# Side-chain preferences of a nanobody designed against CutA

The target is the bacterial divalent-cation tolerance protein CutA: MTRSTPKSPIVLAWTSCPDQAGAQAIAATLVGERLAACVNRIGGVSSTYFWDGRLQEDAEVLLVMKTTAARLPDLKARLLTLHPYELPELIAVEVVGGNESYLDWVRQGVALPNEALANED

The starting binder is a nanobody (VHH) of 120 residues: EVQLVESGGGVVQPGGSLRLSCAASGFTSKSAKYSWVRQAPGKGPEWVSSIYVSLGLILYADSVKGRFTISRDNSKNTLYLQMNSLRPEDTALYYCAKETYLTHPRRYYSSQGTLVTVSS

Structure prediction before any mutation:
């Protein structure tokens, strides 16, 4: 009988980057280091915000990162070292459900070898 | 105030080399993108190369790959462009630019430019 351990919830996290080249480099790093299973790069984003008392509008690239709650702290730490912004956006929401086979694919994409062994204990 | 001052331009024969420098004054930002841009007579600005400080990512325009090398000396806050195997079509006003960020794109600064002429 295998020991039952609750699966880590899936998390959608996102950040904004100034251009596609930087966004692609960040995405490749996060997936390559198994911190996210998939990163979507979304162009055509206009950001509206206040800066220096004025309303600003800038074009940005939105990254949507698919990962787990268990991996989110490591993803956050890595992203803060990579990101070109001094105070980068990183916000996340928990996924309440979906295609379970796809959600399991996300978990496997970010799983560490010892996480599998720990689940066998 | 951020100021960018470039130097190293001049006249060189085809196949020759030049090294451009761009010294930045004012506060340095770890979160910056530095670029070299050139403008040939009668043409619009052409991006040449960029370096993203925090990422360490370096990019080149196809027209200069393998011939030009961008680098940065963090201790001197100075950006360099080593230009080798120069061609007549590299003749242009070369200037450096800096983009800084906080939570979003914040500021763009550029230098006045230094002329590079490649001719016999």
């Amino acid at each position: 009988m295998t020991r039952s351990t609750p699966k880590s919830p899936i998390v959608l996290a996102w950040t904004s980057c100034p251009d596609q080249a930087g966004a692609q480099a960040i995405a490749a790093t996060l997936v390559g280091e198994r911190l996210a299973a998939c990163v979507n790069r979304i162009g055509g984003v206009s950001s509206t915000y206040f800066w220096d008392g004025r309303l600003q509008e800038d074009a940005e690239v939105l990254l949507v990162m698919k990962t787990t709650a268990a991996r989110l702290p490591d993803l956050k730490a890595r992203l803060l070292t990579l990101h070109p912004y001094e105070l980068p956006e990183l916000i996340a929401v928990e996924v309440v459900g979906g295609n379970e086979s796809y959600l399991d694919w996300v978990r496997q994409g970010v799983a560490l070898p010892n996480e599998a062994l720990a689940n066998e204990d | 105030e951020v100021q960018l001052v470039e130097s190293g331009g001049g006249v060189v024969q085809p196949g020759g080399s030049l090294r451009l420098s761009c010294a930045a004054s004012g506060f340095t930002s770890k979160s910056a993108k530095y670029s070299w841009v050139r403008q040939a007579p009668g043409k619009g600005p052409e991006w040449v190369s960029s370096i993203y400080v925090s990422l360490g990512l370096i990019l080149y325009a196809d027209s200069v790959k393998g011939r030009f090398t961008i680098s940065r000396d963090n201790s001197k806050n100075t950006l360099y462009l080593q230009m080798n195997s120069l061609r007549p079509e590299d003749t242009a006003l070369y200037y450096c630019a800096k983009e800084t960020y906080l939570t979003h794109p914040r500021r763009y600064y550029s230098s006045q430019g230094t002329l590079v002429t490649v001719s016999s």

On CutA, the site takes in P18 and D19, the helix from A21 to I26, a helix end and loop running from L80 to E89, and strands bearing Y49, W51, D58 and E60. The nanobody meets these through S31 and K33, a segment from Y52 to L57, and a loop from Y101 to R106. Numbering is sequential along each chain and follows no antibody scheme.

All structures and binding outcomes here are computed predictions, and none is measured experimentally. Each trial edits the nanobody and is compared with the best design so far, initially the starting sequence.

## Trial 1: L57Q

L57Q makes the modelled interaction weaker and is dropped. The leucine rests against A21 on the target helix, and the polar amide of glutamine is probably a poorer partner for that methyl group. The variant has no reliable predicted pose, so its own contacts are unknown.

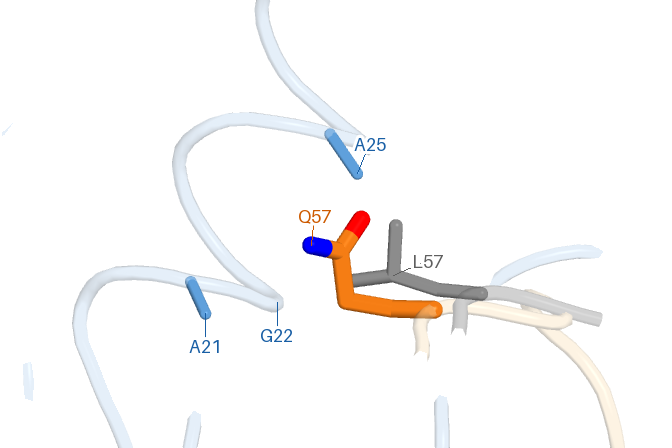
L57Q beside target A21, G22 and A25, with the old side chain in gray, the new one in orange and target residues in blue. Throughout, dashed lines are the polar contacts of just the one model drawn; the description keeps to bonds found in a majority of the models.

## Trial 2: H104L

H104L is expected to reduce affinity, so histidine stays. Its ring lies against target Y49 and E60, one aromatic and the other acidic. Leucine is neither flat nor polar and may suit this pair less well, although its placement is uncertain.

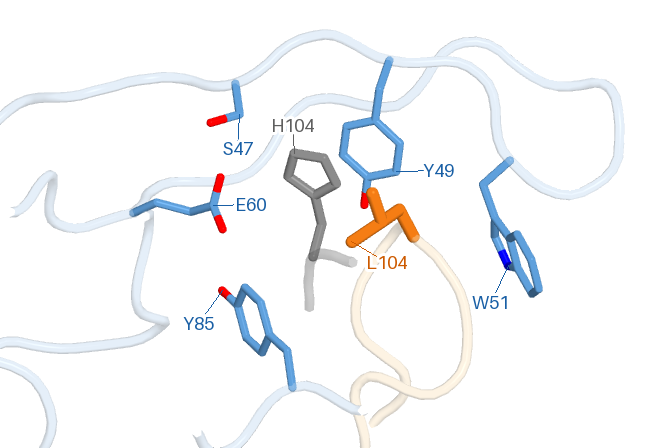
H104L, laid onto the earlier design's pose, near target Y49, W51 and E60.

## Trial 3: R106G

With R106G, the modelled interaction gets weaker, and the edit is set aside. Arginine leans on the indole of target W51. Glycine removes that side chain and may also loosen the binder loop, but the variant's pose is too doubtful to separate these explanations.

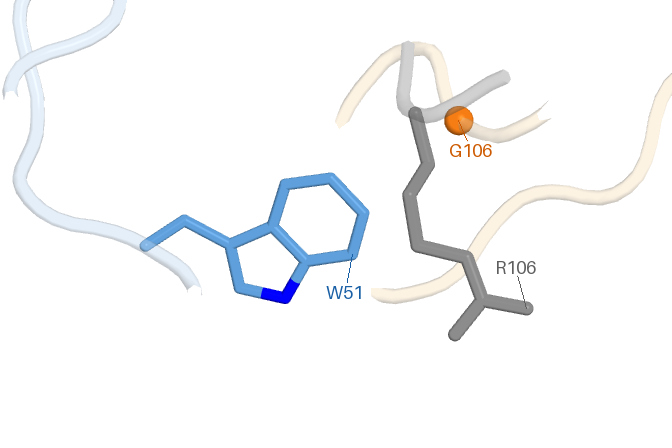
R106G next to target W51.

## Trial 4: L55V

Predicted affinity falls with L55V, and leucine is retained. L55 fills a nonpolar patch formed by target G22, A25, I26 and L82. Valine is also hydrophobic but has one carbon fewer, so it may supply too little bulk. No dependable pose is available to confirm this.

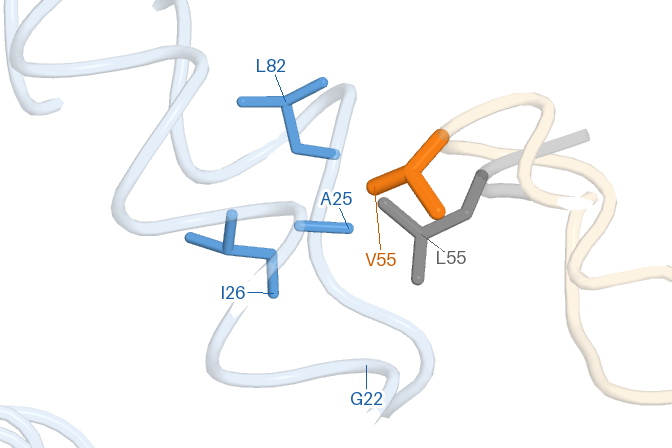
L55V among target G22, A25, I26 and L82.

## Trial 5: H104M

H104M weakens the modelled interaction and is not kept. Methionine cannot be located with confidence, but like leucine it puts a nonpolar chain in place of the ring that meets target Y49 and E60. Together, these results suggest that hydrophobic bulk alone is insufficient here.

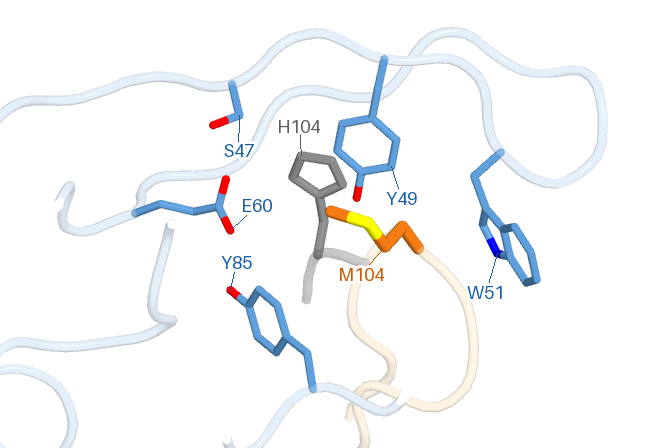
H104M, superimposed on the earlier design's pose, with target Y49, W51 and E60.

## Trial 6: K33S

K33S is expected to reduce affinity and is discarded. The lysine forms a salt bridge with target D19, which a short, uncharged serine cannot reproduce. Loss of this charge pair is the likely cause, though how the variant sits on CutA is unresolved.

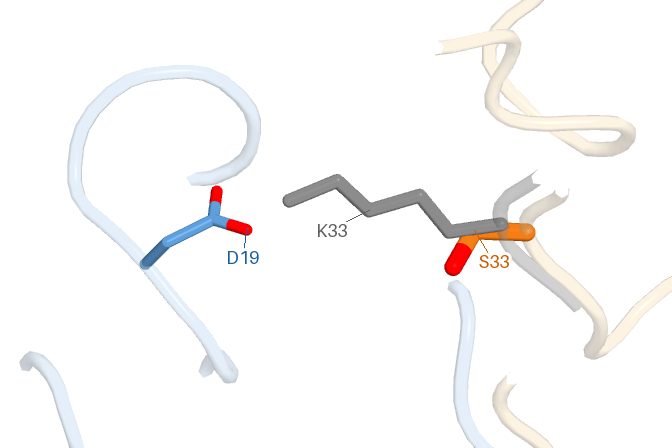
K33S opposite target D19.

## Trial 7: Y52F/R107Y

The modelled interaction gets weaker with Y52F/R107Y, and neither edit is carried into the next trial. Binder Y52 touches target D19 and hydrogen bonds to it, whereas R107 has no consistent partner. Phenylalanine lacks the tyrosine hydroxyl, making a lost bond to D19 plausible. With paired edits and an uncertain pose, however, neither can be singled out.

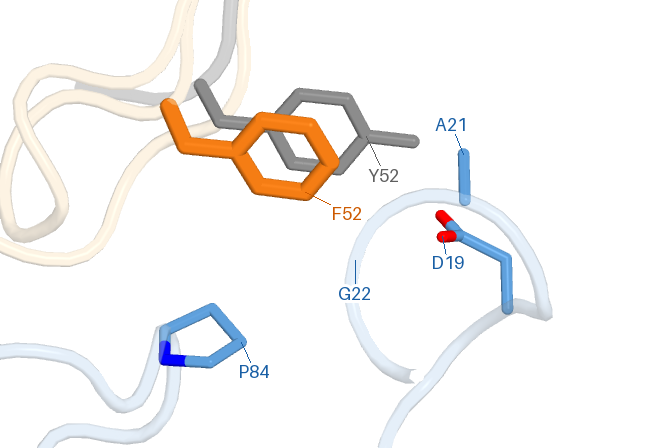
Y52F near target D19, A21, G22 and P84.

## Trial 8: L55R/L57E

L55R/L57E is expected to reduce affinity greatly, so both leucines remain. Between them they cover target A21, G22, A25, I26 and L82. Charged groups would have to shed water to lie on this nonpolar surface, with little in return. That explanation is an inference about the pair, since the variant cannot be placed reliably.

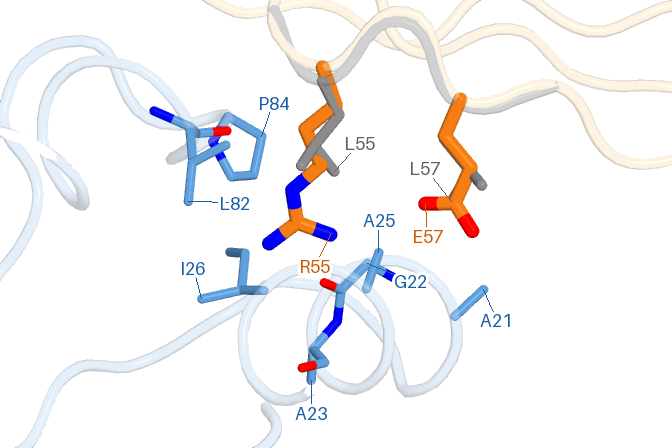
L55R/L57E, laid onto the earlier design's pose, by target A21, G22, A25, I26 and L82.

## Trial 9: S31I/P105K

S31I/P105K leaves predicted affinity about the same and is not adopted. Isoleucine loses the serine's hydrogen bond to the backbone of target E86 but extends its packing from Y85 and E86 to P84. Lysine keeps the backbone hydrogen bond to target Y49 while exchanging contact with D58 and E60 for W51. Binder T103 also gains a hydrogen bond to the backbone of target L87. The gains and losses may simply cancel.

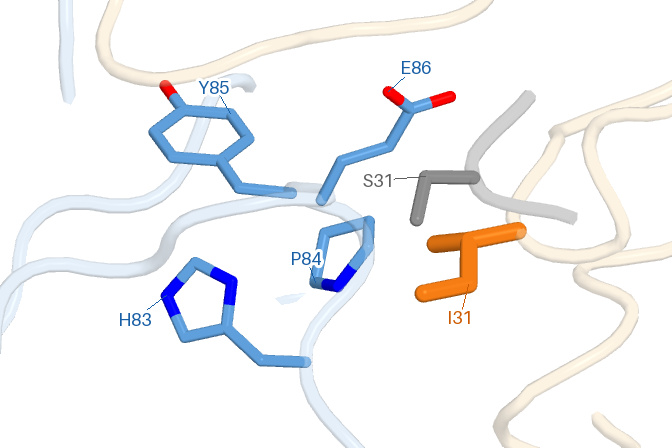
S31I alongside target H83, P84, Y85 and E86.

## Trial 10: S31V/Y101M

S31V/Y101M gives a weaker modelled interaction, leaving the starting sequence as the best design so far. Binder Y101 lies against target P18, P84 and Y85, whose rings may prefer a flat partner to methionine. Valine, meanwhile, lacks the hydroxyl available to S31 for bonding with the target E86 backbone. Either change could matter, and the variant's contacts are uncertain.

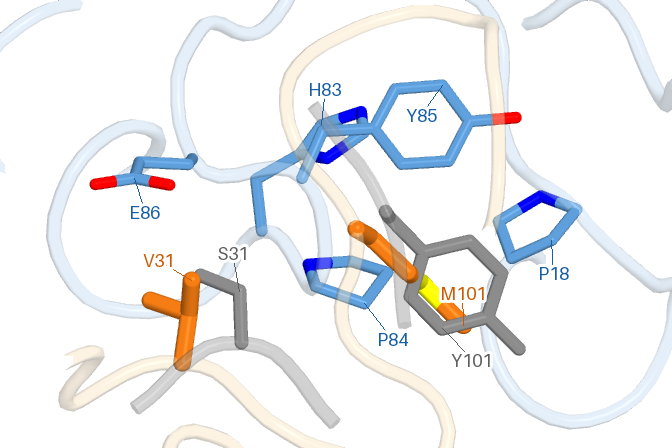
S31V/Y101M with target P18, P84, Y85 and E86.

## Trial 11: P105H

P105H makes the modelled interaction much stronger and is carried forward. Proline contacts target D58 and E60 and bonds to Y49 through its backbone. Histidine instead settles against target Y49 and W51 and hydrogen bonds to both. Nearby, binder L102 gains packing against target L87, and binder T103 bonds to the backbone of that residue.

A polar ring seems well matched to these aromatic neighbours. The lysine in trial 9 also reaches W51, without a net benefit alongside S31I, which suggests that the kind of contact matters.

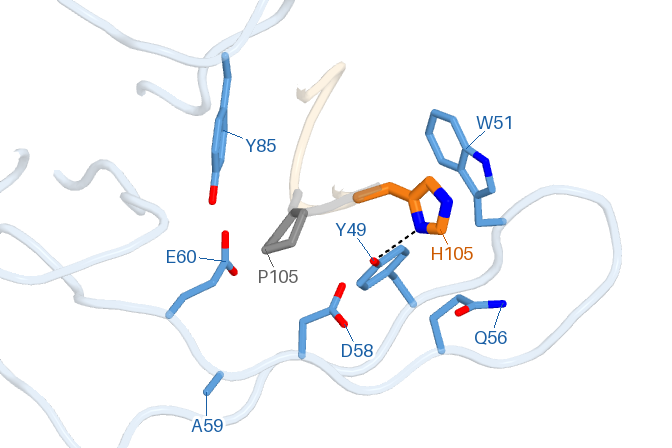
P105H among target Y49, W51, D58 and E60.

## Trial 12: Y101K

Y101K, made on the design carrying H105, is expected to reduce affinity sharply and is rejected. Lysine preserves contact with target P18 and Y85 and the main-chain hydrogen bond to E86, but loses P84. New hydrogen bonds, from the lysine to target Y85 and from the backbone of binder H104 to target Y49, do not compensate. A narrow, charged chain probably replaces the broad tyrosine ring poorly.

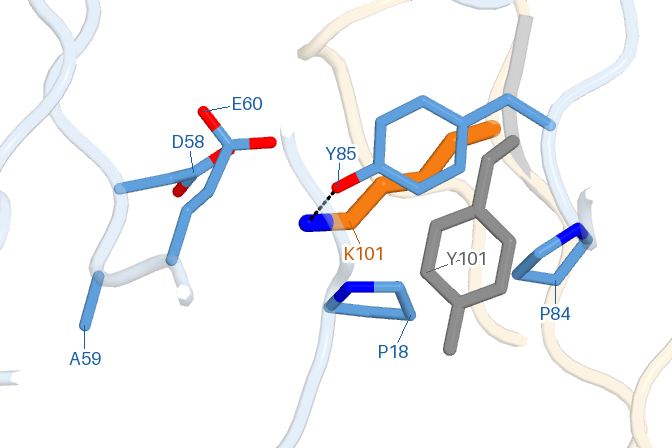
Y101K near target P18, E60, P84 and Y85.

## Trial 13: Y101R

With Y101R, the modelled interaction is essentially unchanged, and tyrosine stays. Arginine has the same target partners as lysine, including the hydrogen bond to Y85, and likewise loses P84, so those contacts do not explain the difference. Its flat guanidinium group may imitate a ring better. A new bond from binder S31 to the backbone of target Y85 may also help.

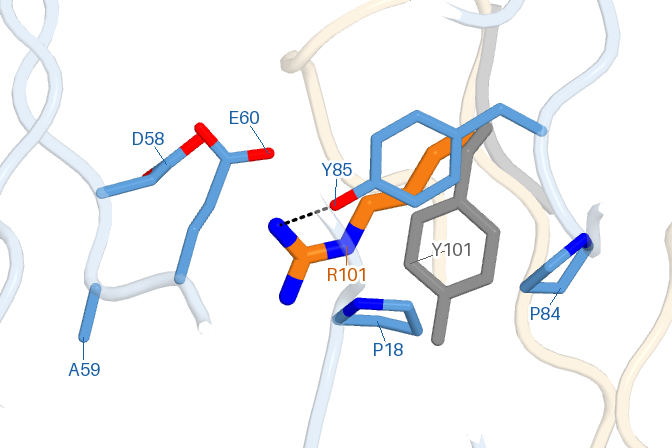
Y101R near target P18, E60, P84 and Y85.

## Trial 14: S31K

S31K is expected to enhance affinity and joins P105H in the best design so far. In this background, serine touches only target P84. Lysine lies along P84, Y85 and E86 and hydrogen bonds to the target backbone at L80, H83 and Y85, while binder S54 gains packing against target L82.

The end of a helix often exposes carbonyl oxygens that welcome a positively charged donor. Lysine probably benefits from combining such a group with a reach that serine, valine and isoleucine lack.

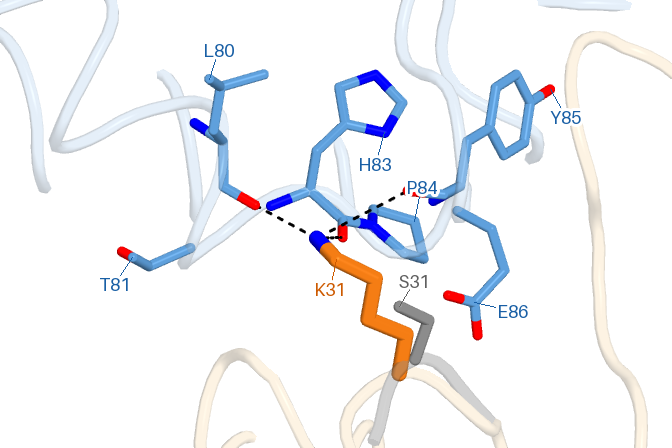
S31K beside target L80, H83, P84, Y85 and E86.

## Trial 15: H104W

The modelled interaction gets much weaker with H104W, and the edit is dropped. In the current design, histidine hydrogen bonds to target E60 as well as resting against it and Y49. Tryptophan keeps Y49 but leaves E60 for Y85 and L87. Hydrogen bonds from binder L102, T103 and H105 to target E86, L87 and W51, respectively, also disappear, suggesting that the larger ring disturbs the surrounding loop.

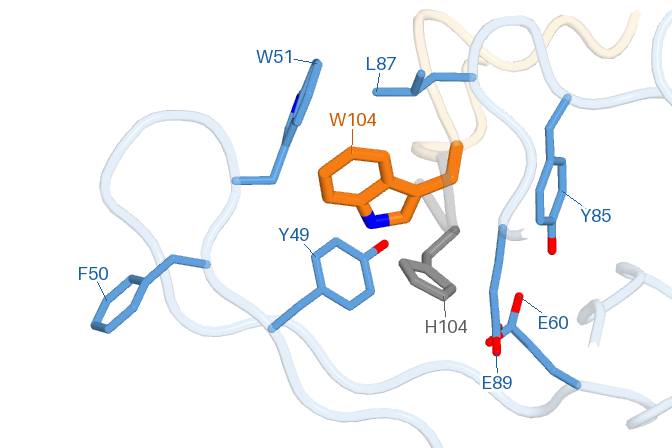
H104W among target Y49, W51, E60, Y85 and L87.

## Trial 16: Y101W/R107Y

Y101W/R107Y strengthens the modelled interaction, and both edits are kept. Tryptophan retains the packing against target P18, P84 and Y85 and the main-chain bond to E86. Where R107 only grazes target W51, tyrosine lies against it and forms a hydrogen bond.

Elsewhere, binder H105 gives up its own bond to W51 and T103 its packing against target L87, while binder Y52 and L57 pick up target G22 and A25, respectively. Added aromatic surface plausibly helps, but neither edit is tested alone, and R107Y also belongs to the unfavourable pair in trial 7.

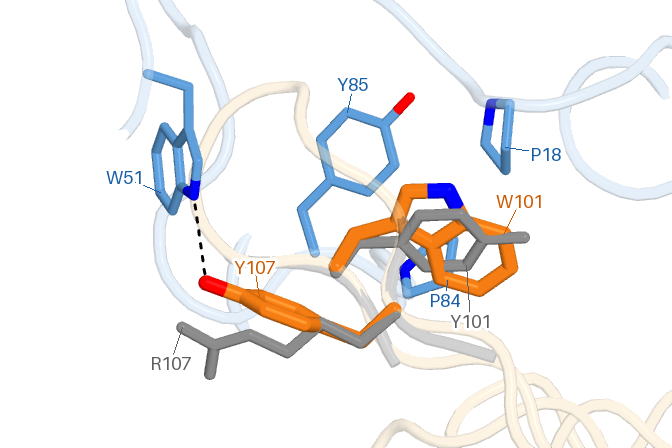
Y101W/R107Y with target P18, W51, P84 and Y85.

## Trial 17: L55I/L102H

Predicted affinity holds roughly steady with L55I/L102H, and the pair is not taken up. Isoleucine keeps target G22 and I26 but loses A25 and L82. Histidine keeps the packing against target W51 and L87 and adds E86, but the main-chain bonds to E86 and L87 disappear. The contacts do not explain why these losses cost so little, though isoleucine, unlike valine, does preserve the bulk of leucine.

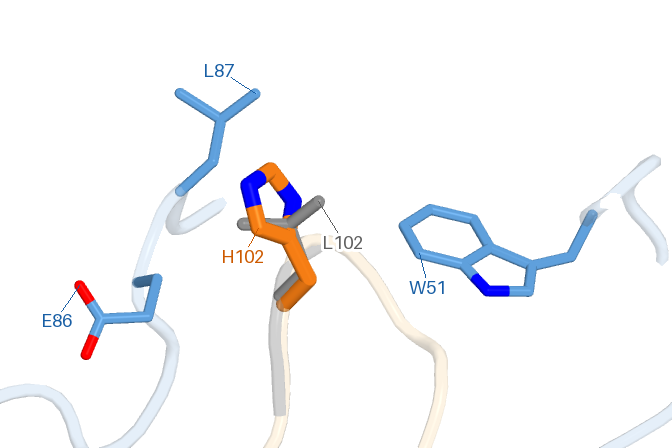
L102H beside target W51, E86 and L87.

## The resulting design

The overall best design is that of trial 16. It carries S31K/Y101W/P105H/R107Y, and its modelled interaction is much stronger than that of the start, with a confidently predicted interface.

Its sequence is: EVQLVESGGGVVQPGGSLRLSCAASGFTSKKAKYSWVRQAPGKGPEWVSSIYVSLGLILYADSVKGRFTISRDNSKNTLYLQMNSLRPEDTALYYCAKETWLTHHRYYYSSQGTLVTVSS

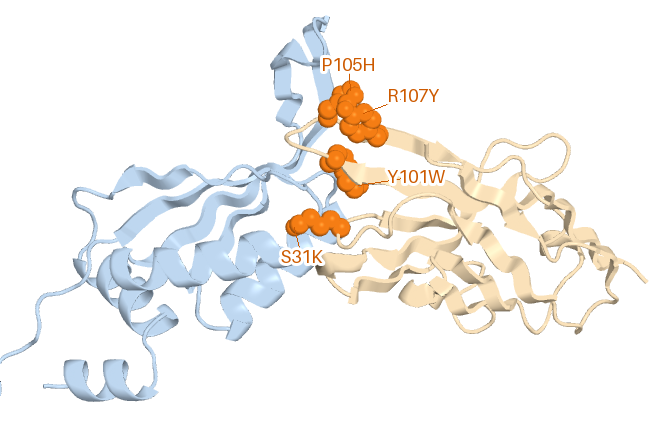
The whole final complex, with CutA in pale blue, the nanobody in pale orange and the side chains of S31K/Y101W/P105H/R107Y as orange spheres.

## What CutA wants from a binder

Against the target strands, the predictions favor polar rings. Binder H105 meets target Y49 and W51 and gives the largest predicted gain from a single edit. Binder H104 fits target Y49 and E60, where leucine, methionine and especially tryptophan fare worse. Binder Y107 also engages W51, although its benefit is seen only together with W101.

Around the target stretch from L80 to L87, they favor a long, positive hydrogen-bond donor at binder position 31 and a broad, flat side chain at 101. Tyrosine, tryptophan and arginine are all accommodated at 101, while lysine is best avoided. Binder W101 and L102 also pair with the target backbone, though the bonds from 102 appear dispensable in one paired variant.

At target D19, the predictions favor keeping the salt bridge from binder K33 and, less certainly, the hydroxyl of Y52. The adjoining helix calls for leucine-sized hydrophobic residues at binder positions 55 and 57. Shrinking 55, making 57 polar or charging both is expected to reduce affinity, as is glycine at 106 in the starting design.